The starting design was a nanobody that sat against a PilT domain protein from Actinomycetota, mainly through CDR2 and CDR3.

Target sequence: MRLLLDTHVVLWQLSGQRQLGDGARAAIAAAEELAFSVVSYAEIGVKAGVGKLTVPDDLDTHVANAGIRMLGLSAAHGLAVAKLPLHHRDPFDRLLIAQAREEGYTLLSADRRVRAYDVPVLDPLT

Starting design: DVQLVESGGGLVQPGGSLRLSCAASGFTFSDNSMGWFRQAPGKEREFIGAINANGLIRYYEVSEKGRFTISRDNSKNTLYLQMNSLRPEDTAVYYCAAVRLGYDTVDVDYWGQGTLVTVSS

This is the structural model for those sequences.
Amino acid sequence: MRLLLDTHVVLWQLSGQRQLGDGARAAIAAAEELAFSVVSYAEIGVKAGVGKLTVPDDLDTHVANAGIRMLGLSAAHGLAVAKLPLHHRDPFDRLLIAQAREEGYTLLSADRRVRAYDVPVLDPLT
Amino acid sequence: DVQLVESGGGLVQPGGSLRLSCAASGFTFSDNSMGWFRQAPGKEREFIGAINANGLIRYYEVSEKGRFTISRDNSKNTLYLQMNSLRPEDTAVYYCAAVRLGYDTVDVDYWGQGTLVTVSS
């Protein structure tokens, strides 16, 4: 299974995985590939810029050391957002969903709104 | 027996600074996310911010924009809140907490006793 981790899941993973459920930990351990999108780094940057979140300057090194590869953003990913129904308005989540669909990832996310989309989703809390 | 004991509260003038400490015992401090809350007179308890177990990630309620800094020292089982540029509206009882951070929620496993901060001329 190729997993695309949302922002919260990566931050939980870097915190020692205590918030992850047993099923999610097993799926991460058995995964063929773990990915984290540059879109999620942009989301972190926005939150940090407004003071909601503080992360280390070398966050990308911490993510790479955890065996999680960086997923870049292509023109195809961006244009695919237009084909998504309007279930919610978060552009970061919508880009992440589009990337998962275009690249064949299962999205690891606890956000219930993501489940309204036609994308495989695994719950990180179970 | 879990205990969270806050200290460092007191009377401070507007514009001043305080550093609150929270001494933790009775659980594995380094395995737990920790947070700060406050309750002003006549108001509900509100979330200030949190720090993950290893201290790499800190979360803040937006309104405080750089005035408050959360830190921890796992070797001393202690959580800190540095408060700068204090205003009269910061007057409250401040609580340390052991927390679990959800997507849009903060769940509290253990509460501290609270320490009073009064900002007044």
């Amino acid at each position: 299974m190729r997993l695309l981790l949302d922002t919260h899941v990566v931050l939980w993973q870097l915190s020692g995985q205590r918030q992850l459920g047993d099923g999610a930990r097993a799926a991460i351990a058995a995964a063929e590939e773990l990915a984290f999108s540059v879109v999620s780094y942009a989301e972190i940057g926005v939150k940090a810029g407004v003071g909601k979140l503080t992360v280390p300057d070398d966050l990308d090194t911490h993510v790479a050391n955890a065996g999680i590869r960086m997923l870049g953003l292509s023109a195809a990913h961006g244009l695919a957002v237009a084909k998504l129904p309007l279930h919610h308005r978060d552009p970061f989540d919508r880009l992440l969903i589009a990337q998962a669909r275009e690249e064949g990832y299962t999205l690891l996310s606890a956000d219930r709104r993501v489940r309204a989309y036609d994308v495989p989703v695994l719950d990180p809390l179970t | 027996d879990v205990q969270l004991v806050e200290s460092g509260g007191g009377l401070v003038q507007p514009g001043g600074s305080l550093r609150l400490s929270c001494a933790a015992s009775g659980f594995t401090f380094s395995d737990n996310s920790m947070g700060w809350f406050r309750q002003a007179p006549g108001k509900e308890r509100e979330f200030i911010g949190a720090i993950n177990a290893n201290g790499l990630i800190r979360y803040y309620e937006v309104s405080e924009k750089g005035r408050f800094t959360i830190s921890r020292d796992n070797s001393k089982n202690t959580l800190y809140l540095q408060m700068n540029s204090l205003r009269p509206e910061d007057t409250a009882v401040y609580y340390c907490a052991a927390v679990r951070l959800g997507y849009d929620t903060v769940d509290v496993d253990y509460w501290g006793q609270g320490t009073l901060v009064t900002v007044s001329s």

All structures and binding outcomes here came from computation, and none was measured. Numbering runs sequentially along each chain, not by an antibody scheme.

Binder residues 56 to 60 lay alongside target residues 52 to 56, joined by backbone hydrogen bonds and largely nonpolar packing. Binder N52 and N54 sat by the helical target residues L14 and S15, while Y103 in CDR3 reached target D6 and S109. Each round made replacements in the parent, meaning the best binder design up to that point.

## Round 1: Y59->F

Y59->F removed the hydroxyl from a CDR2 ring that rested on target L53. The variant's predicted engagement with the target faded. It could not be placed reliably, and the parent's contacts did not explain why the hydroxyl mattered.

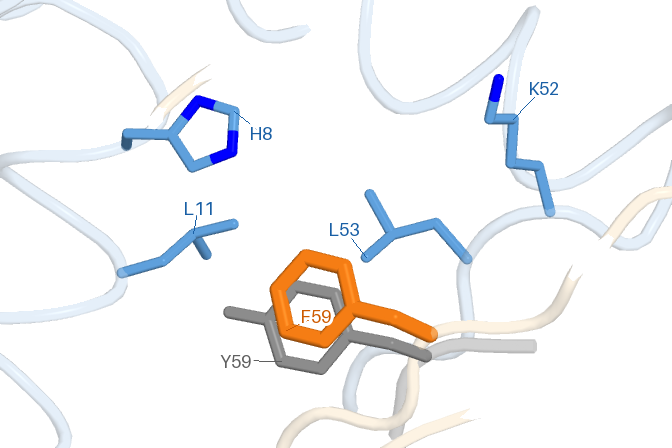
Y59->F near target L11, K52 and L53, with the old side chain gray, the new one orange and target residues blue. Here and below, any dashes link polar atoms that lie close in one sampled model; the text goes by what most predictions agree on, which may be fewer bonds.

## Round 2: I57->D

I57->D put a carboxylate where isoleucine had packed against target L11 and V55. In this mutant, modelled binding was greatly diminished. No dependable pose emerged, plausibly because burying a charge against nonpolar side chains is costly.

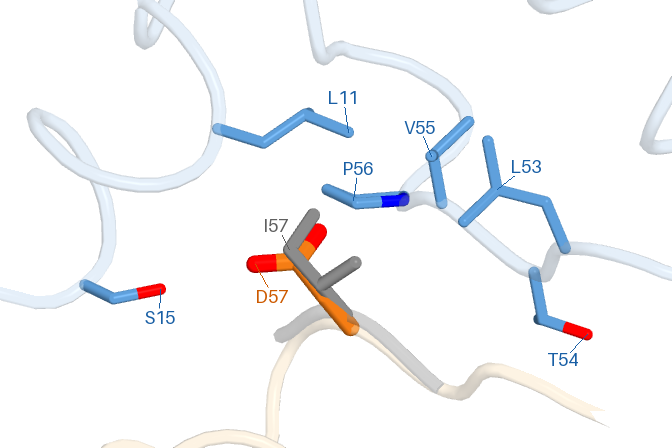
I57->D laid onto the parent's pose, near target L11 and V55.

## Round 3: L56->I, L101->I, Y103->G

Binder L56 had touched target P56 and H62, and the L101 backbone had bonded to target W12 and Q19. Binder Y103 had hydrogen-bonded to target D6, S109 and A110, and packed among H8, W12 and D111. The computed verdict on L56->I, L101->I and Y103->G together was reduced binding. The pose was uncertain. Losing the tyrosine was a likely contributor, though it was not tested alone.

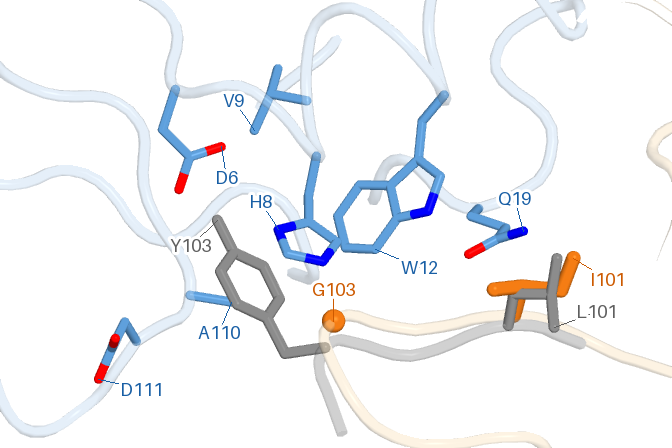
Y103->G and L101->I laid onto the parent's pose, near target D6, H8, W12 and Q19.

## Round 4: D31->L, L56->F, G102->N

Binder D31 in CDR1 had formed a salt bridge with target R18, L56 had met target P56 and H62, and G102 had grazed target H8, W12 and Q19. Relative to the parent, D31->L, L56->F and G102->N made a much poorer predicted binder. Without a trustworthy pose, the lost charge pair and the added bulk both remained possible causes.

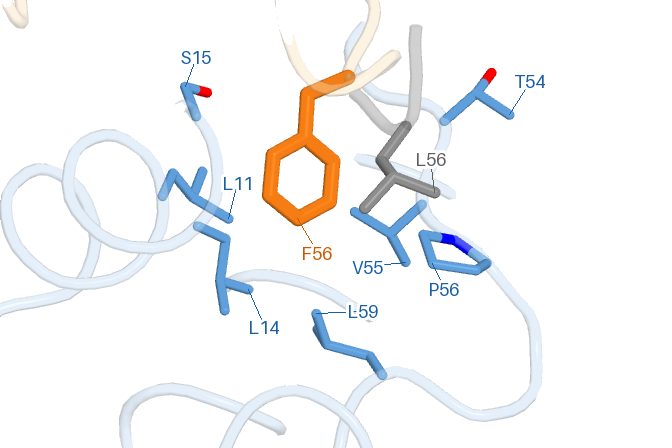
L56->F laid onto the parent's pose, near target L14, V55 and P56.

## Round 5: S33->M, R58->V, G102->L

Binder S33 had no lasting contact, R58 lay against target T54 and paired with its backbone, and G102 only brushed the target. With S33->M, R58->V and G102->L, predicted engagement intensified, and this variant became the parent.

M33 now packed against target Q17 and L102 against target W12 and L125, while V58 kept the arginine's contacts. Binder Y59 gained target L11 and Y103 bonded to the target D111 backbone, but L101 lost its bond to target W12 and Y103 its packing there. Added nonpolar packing probably helped, although no single replacement could be credited.

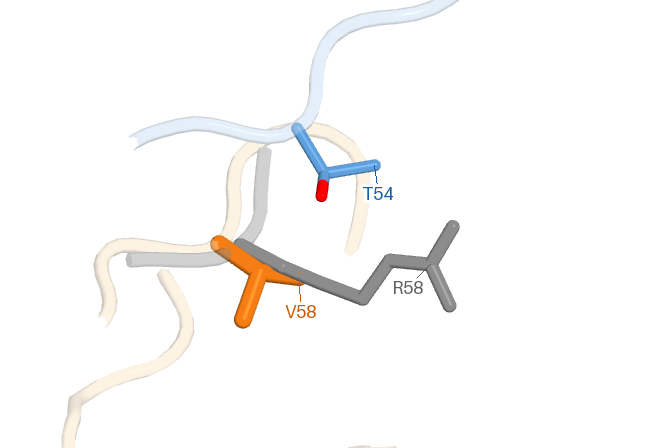
R58->V beside target T54.

## Round 6: L56->Q

L56->Q placed an amide where leucine rested on target P56 in the new parent. The mutant's expected binding was sharply diminished. It had no reliable placement, and a polar amide was presumably a poor partner for the proline ring.

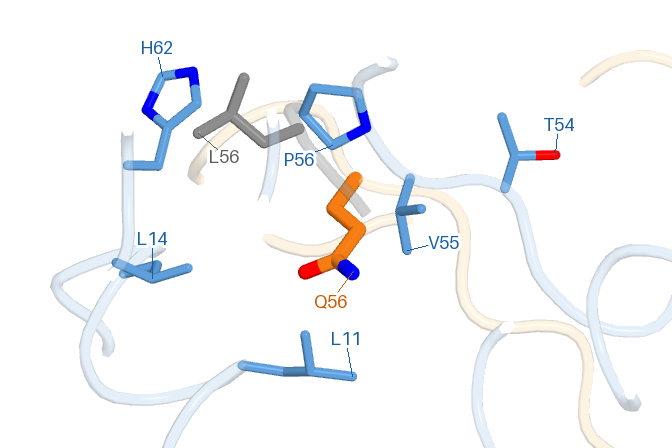
L56->Q laid onto the parent's pose, near target P56 and H62.

## Round 7: L56->V

L56->V kept the residue facing target P56 nonpolar but shortened it. The modelled verdict was greatly reduced binding. Although the pose was unresolved, this suggested that hydrophobicity was not enough and that leucine's reach or shape mattered.

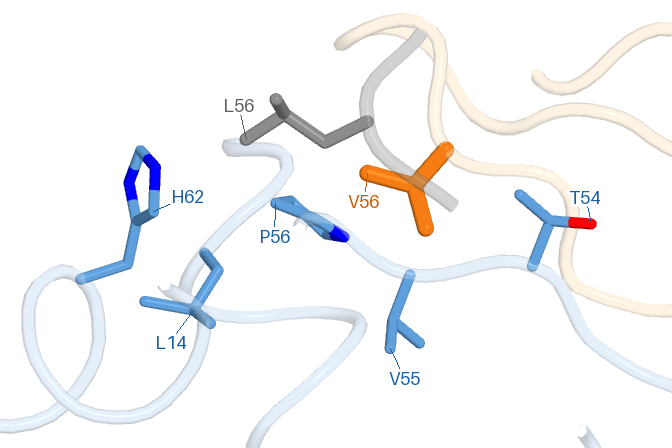
L56->V laid onto the parent's pose, near target L14, P56 and H62.

## Round 8: L56->T, I57->L, L101->D

Binder L56 had contacted target P56, I57 had contacted target L11 and V55, and L101 had only skimmed target W12 and Q19. Compared with the parent, L56->T, I57->L and L101->D gave a far poorer predicted binder. No convincing pose was found. Disturbed CDR2 packing, the new CDR3 charge, or both could have been responsible.

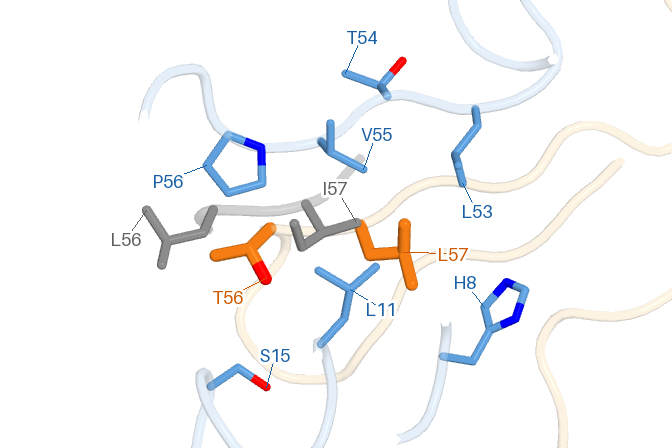
I57->L and L56->T near target L11, V55 and P56.

## Round 9: L56->I

L56->I, now alone, moved the branch point of the side chain on target P56 without changing its size. Predicted engagement faded. Isoleucine still touched that proline, so branching next to the backbone may simply have fitted less well.

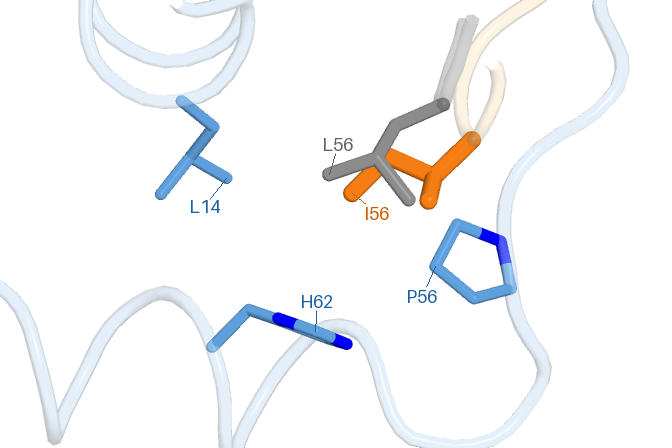
L56->I near target L14, P56 and H62.

## Round 10: N54->S

N54->S shortened a CDR2 side chain that hydrogen-bonded to the target L14 backbone and lay against target S15. The mutant's computed binding was diminished. Serine held no consistent contact, and binder Y103 lost its packing on target D111. The hydroxyl probably could not span the gap that the amide had bridged.

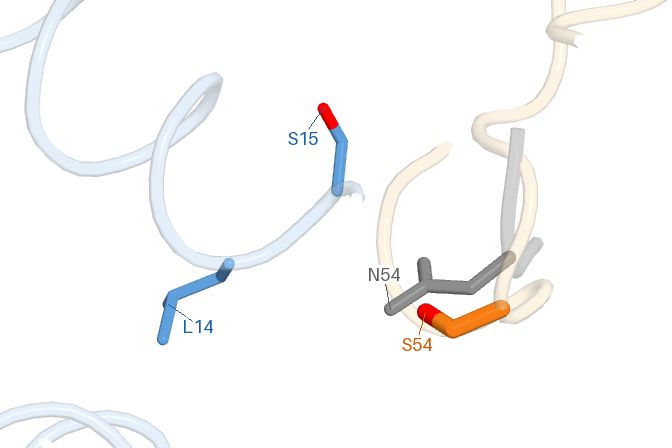
N54->S beside target L14 and S15.

## Round 11: D31->Y, N54->Q, Y103->Q

Binder D31 had paired with target R18, N54 with the target L14 backbone, and Y103 with target D6 and the S109 to D111 loop. The predicted verdict on D31->Y, N54->Q and Y103->Q was much reduced binding. The complex could not be modelled with confidence. Disrupting several polar contacts at once was a plausible cause, but their shares could not be separated.

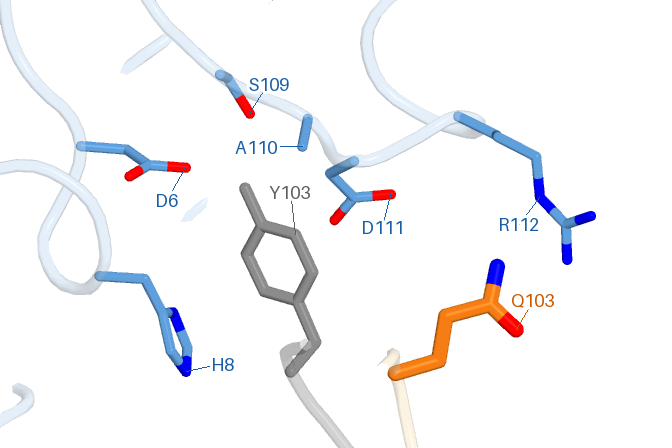
Y103->Q laid onto the parent's pose, near target D6, H8, S109 and D111.

## Round 12: I57->W, V58->S, Y103->T

Binder I57 had sat against target L11 and V55, V58 against target T54, and Y103 among target D6, H8 and S109 to D111. Relative to the parent, I57->W, V58->S and Y103->T were expected to make a far poorer binder. No firm pose resulted. Tryptophan may have crowded its site, and threonine lacked tyrosine's reach.

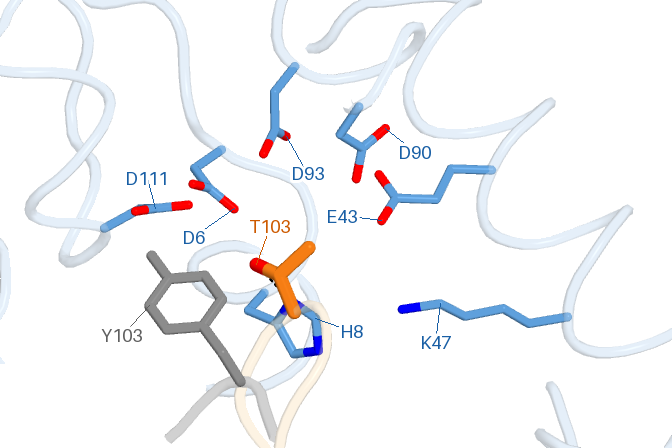
Y103->T with target D6, H8 and D111.

## Round 13: N52->S

N52->S trimmed a CDR2 residue that packed against target S15. The variant's predicted engagement intensified greatly, and it became the parent.

Serine kept that contact, while neighbouring binder A53 gained backbone hydrogen bonds to target S15 and Q17 and packed against the latter. The smaller side chain probably let the loop settle closer. This apparently outweighed the loss of binder I57's contact with target L11, V62's with target K52, and Y103's bond to the target D111 backbone.

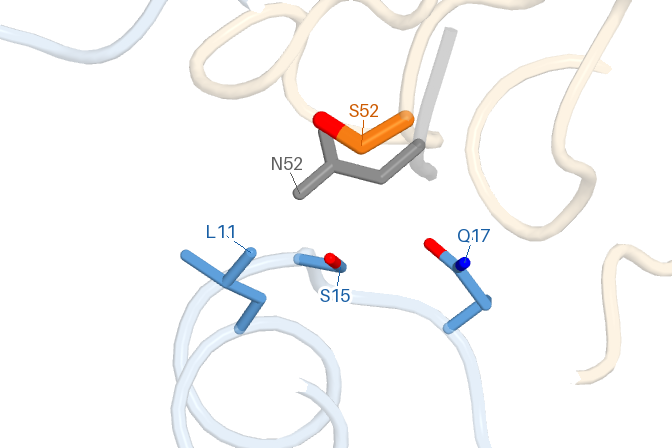
N52->S near target L11, S15 and Q17.

## Round 14: L56->S

L56->S put a small hydroxyl side chain where leucine touched target P56 and H62. Modelled binding of the mutant was diminished. Serine traded that packing for a hydrogen bond to the target L14 backbone. Binder I57 regained target L11 and Y103 its bond to target D111, but A53 and L101 lost their bonds to target Q17 and Q19, respectively. The gains seemingly did not repay the loss of leucine's fit.

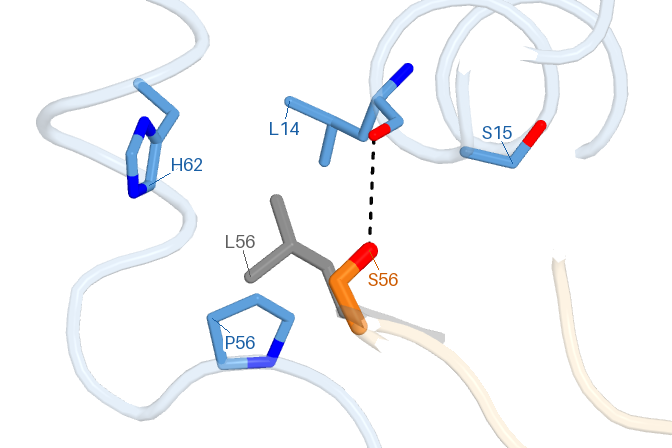
L56->S near target L14, P56 and H62.

## Round 15: A53->L, L56->M, V58->N

Binder A53 had nestled against target S15 to Q17, L56 against target P56 and H62, and V58 against target T54. The computed verdict on A53->L, L56->M and V58->N was greatly reduced binding. M56 and N58 kept their predecessors' contacts, whereas binder L53 lost the backbone bonds and retained only packing on target Q17. That suggested crowding at position 53, without isolating it.

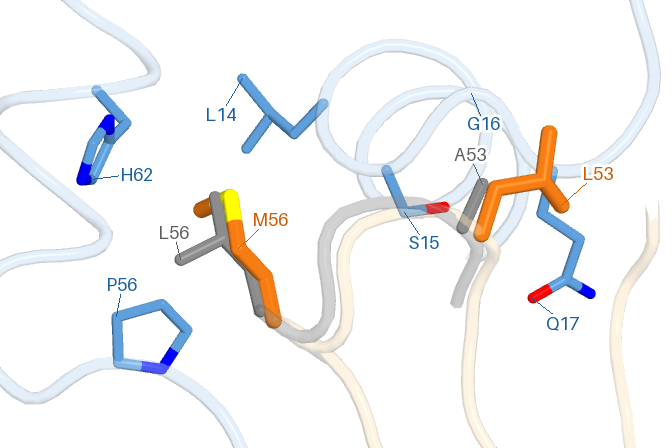
L56->M and A53->L near target S15, Q17, P56 and H62.

## Round 16: S52->M, I57->L, L102->V

Binder S52 had touched target S15, I57 target V55, and L102 target W12 and L125. Against the parent, S52->M, I57->L and L102->V made a much poorer predicted binder. Those contacts survived, with M52 adding target Q17 and L57 adding target L11. However, binder A53 and N54 lost their backbone pairing with target S15, and V58 its packing on target T54. Methionine may have propped the loop away, though the other replacements could have contributed.

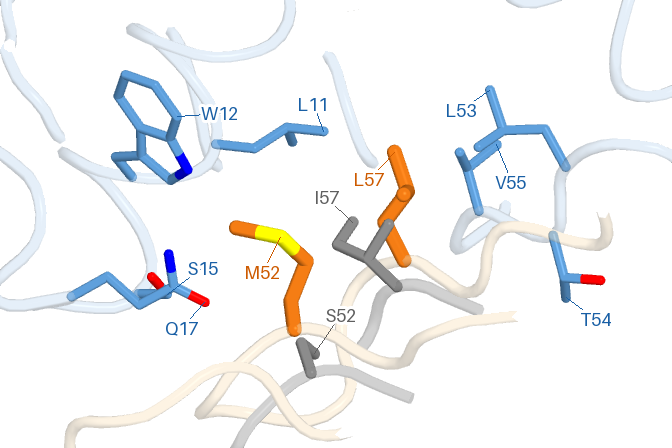
I57->L and S52->M near target L11, S15, Q17 and V55.

## Round 17: S52->E

S52->E placed a longer, charged side chain at the contact with target S15. Predicted engagement faded sharply. Glutamate kept the contact, but binder A53 lost its bonds to target S15 and Q17, and M33 left target Q17. New contacts from binder D31 to target R18 and I57 to target L11 did not compensate. The result again suggested that position 52 had little room, although charge may also have mattered.

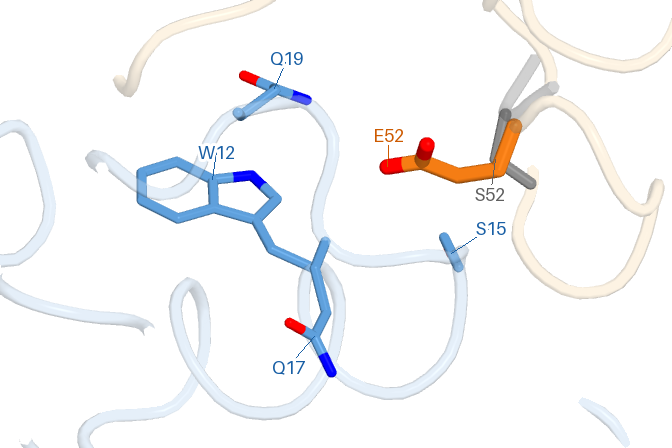
S52->E near target W12, S15 and Q17.

## The best design

The round 13 variant ranked highest, with predicted binding far better than the start and a confidently modelled interface. It carried S33->M, N52->S, R58->V and G102->L.

Final design: DVQLVESGGGLVQPGGSLRLSCAASGFTFSDNMMGWFRQAPGKEREFIGAISANGLIVYYEVSEKGRFTISRDNSKNTLYLQMNSLRPEDTAVYYCAAVRLLYDTVDVDYWGQGTLVTVSS

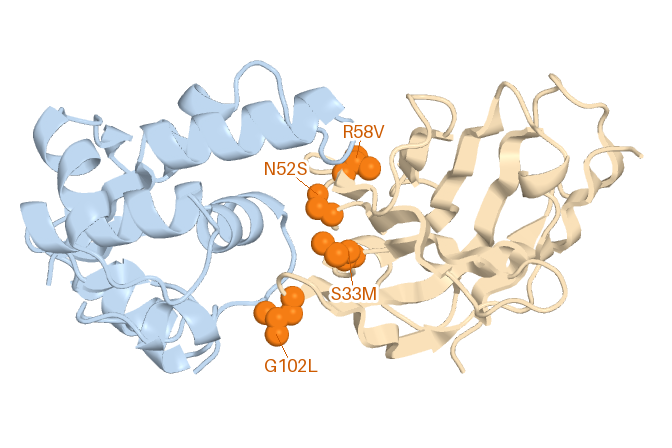
The final complex, with the target pale blue, the binder pale orange and side chains that differ from the start as orange spheres.

## What this target wants

The predictions favored a CDR2 backbone held close to target L14 through Q17. That meant a small serine at binder position 52, probably a small residue such as alanine at 53, and asparagine at 54 to reach the target backbone. Further along the binder, they favored leucine at 56, nonpolar isoleucine at 57 and tyrosine over phenylalanine at 59. Positions 58 and 60 paired with the backbone of target T54 and K52, and the pairing at 58 survived different side chains.

Outside CDR2, the best design placed nonpolar M33 on target Q17 and L102 on target W12 and L125, and kept Y103 bonded to target D6 and S109. Support for these residues came only from contacts and combined replacements. The predictions argued most directly against long side chains at binder position 52, shortening 54, an acidic residue at 57, and even conservative replacement of L56.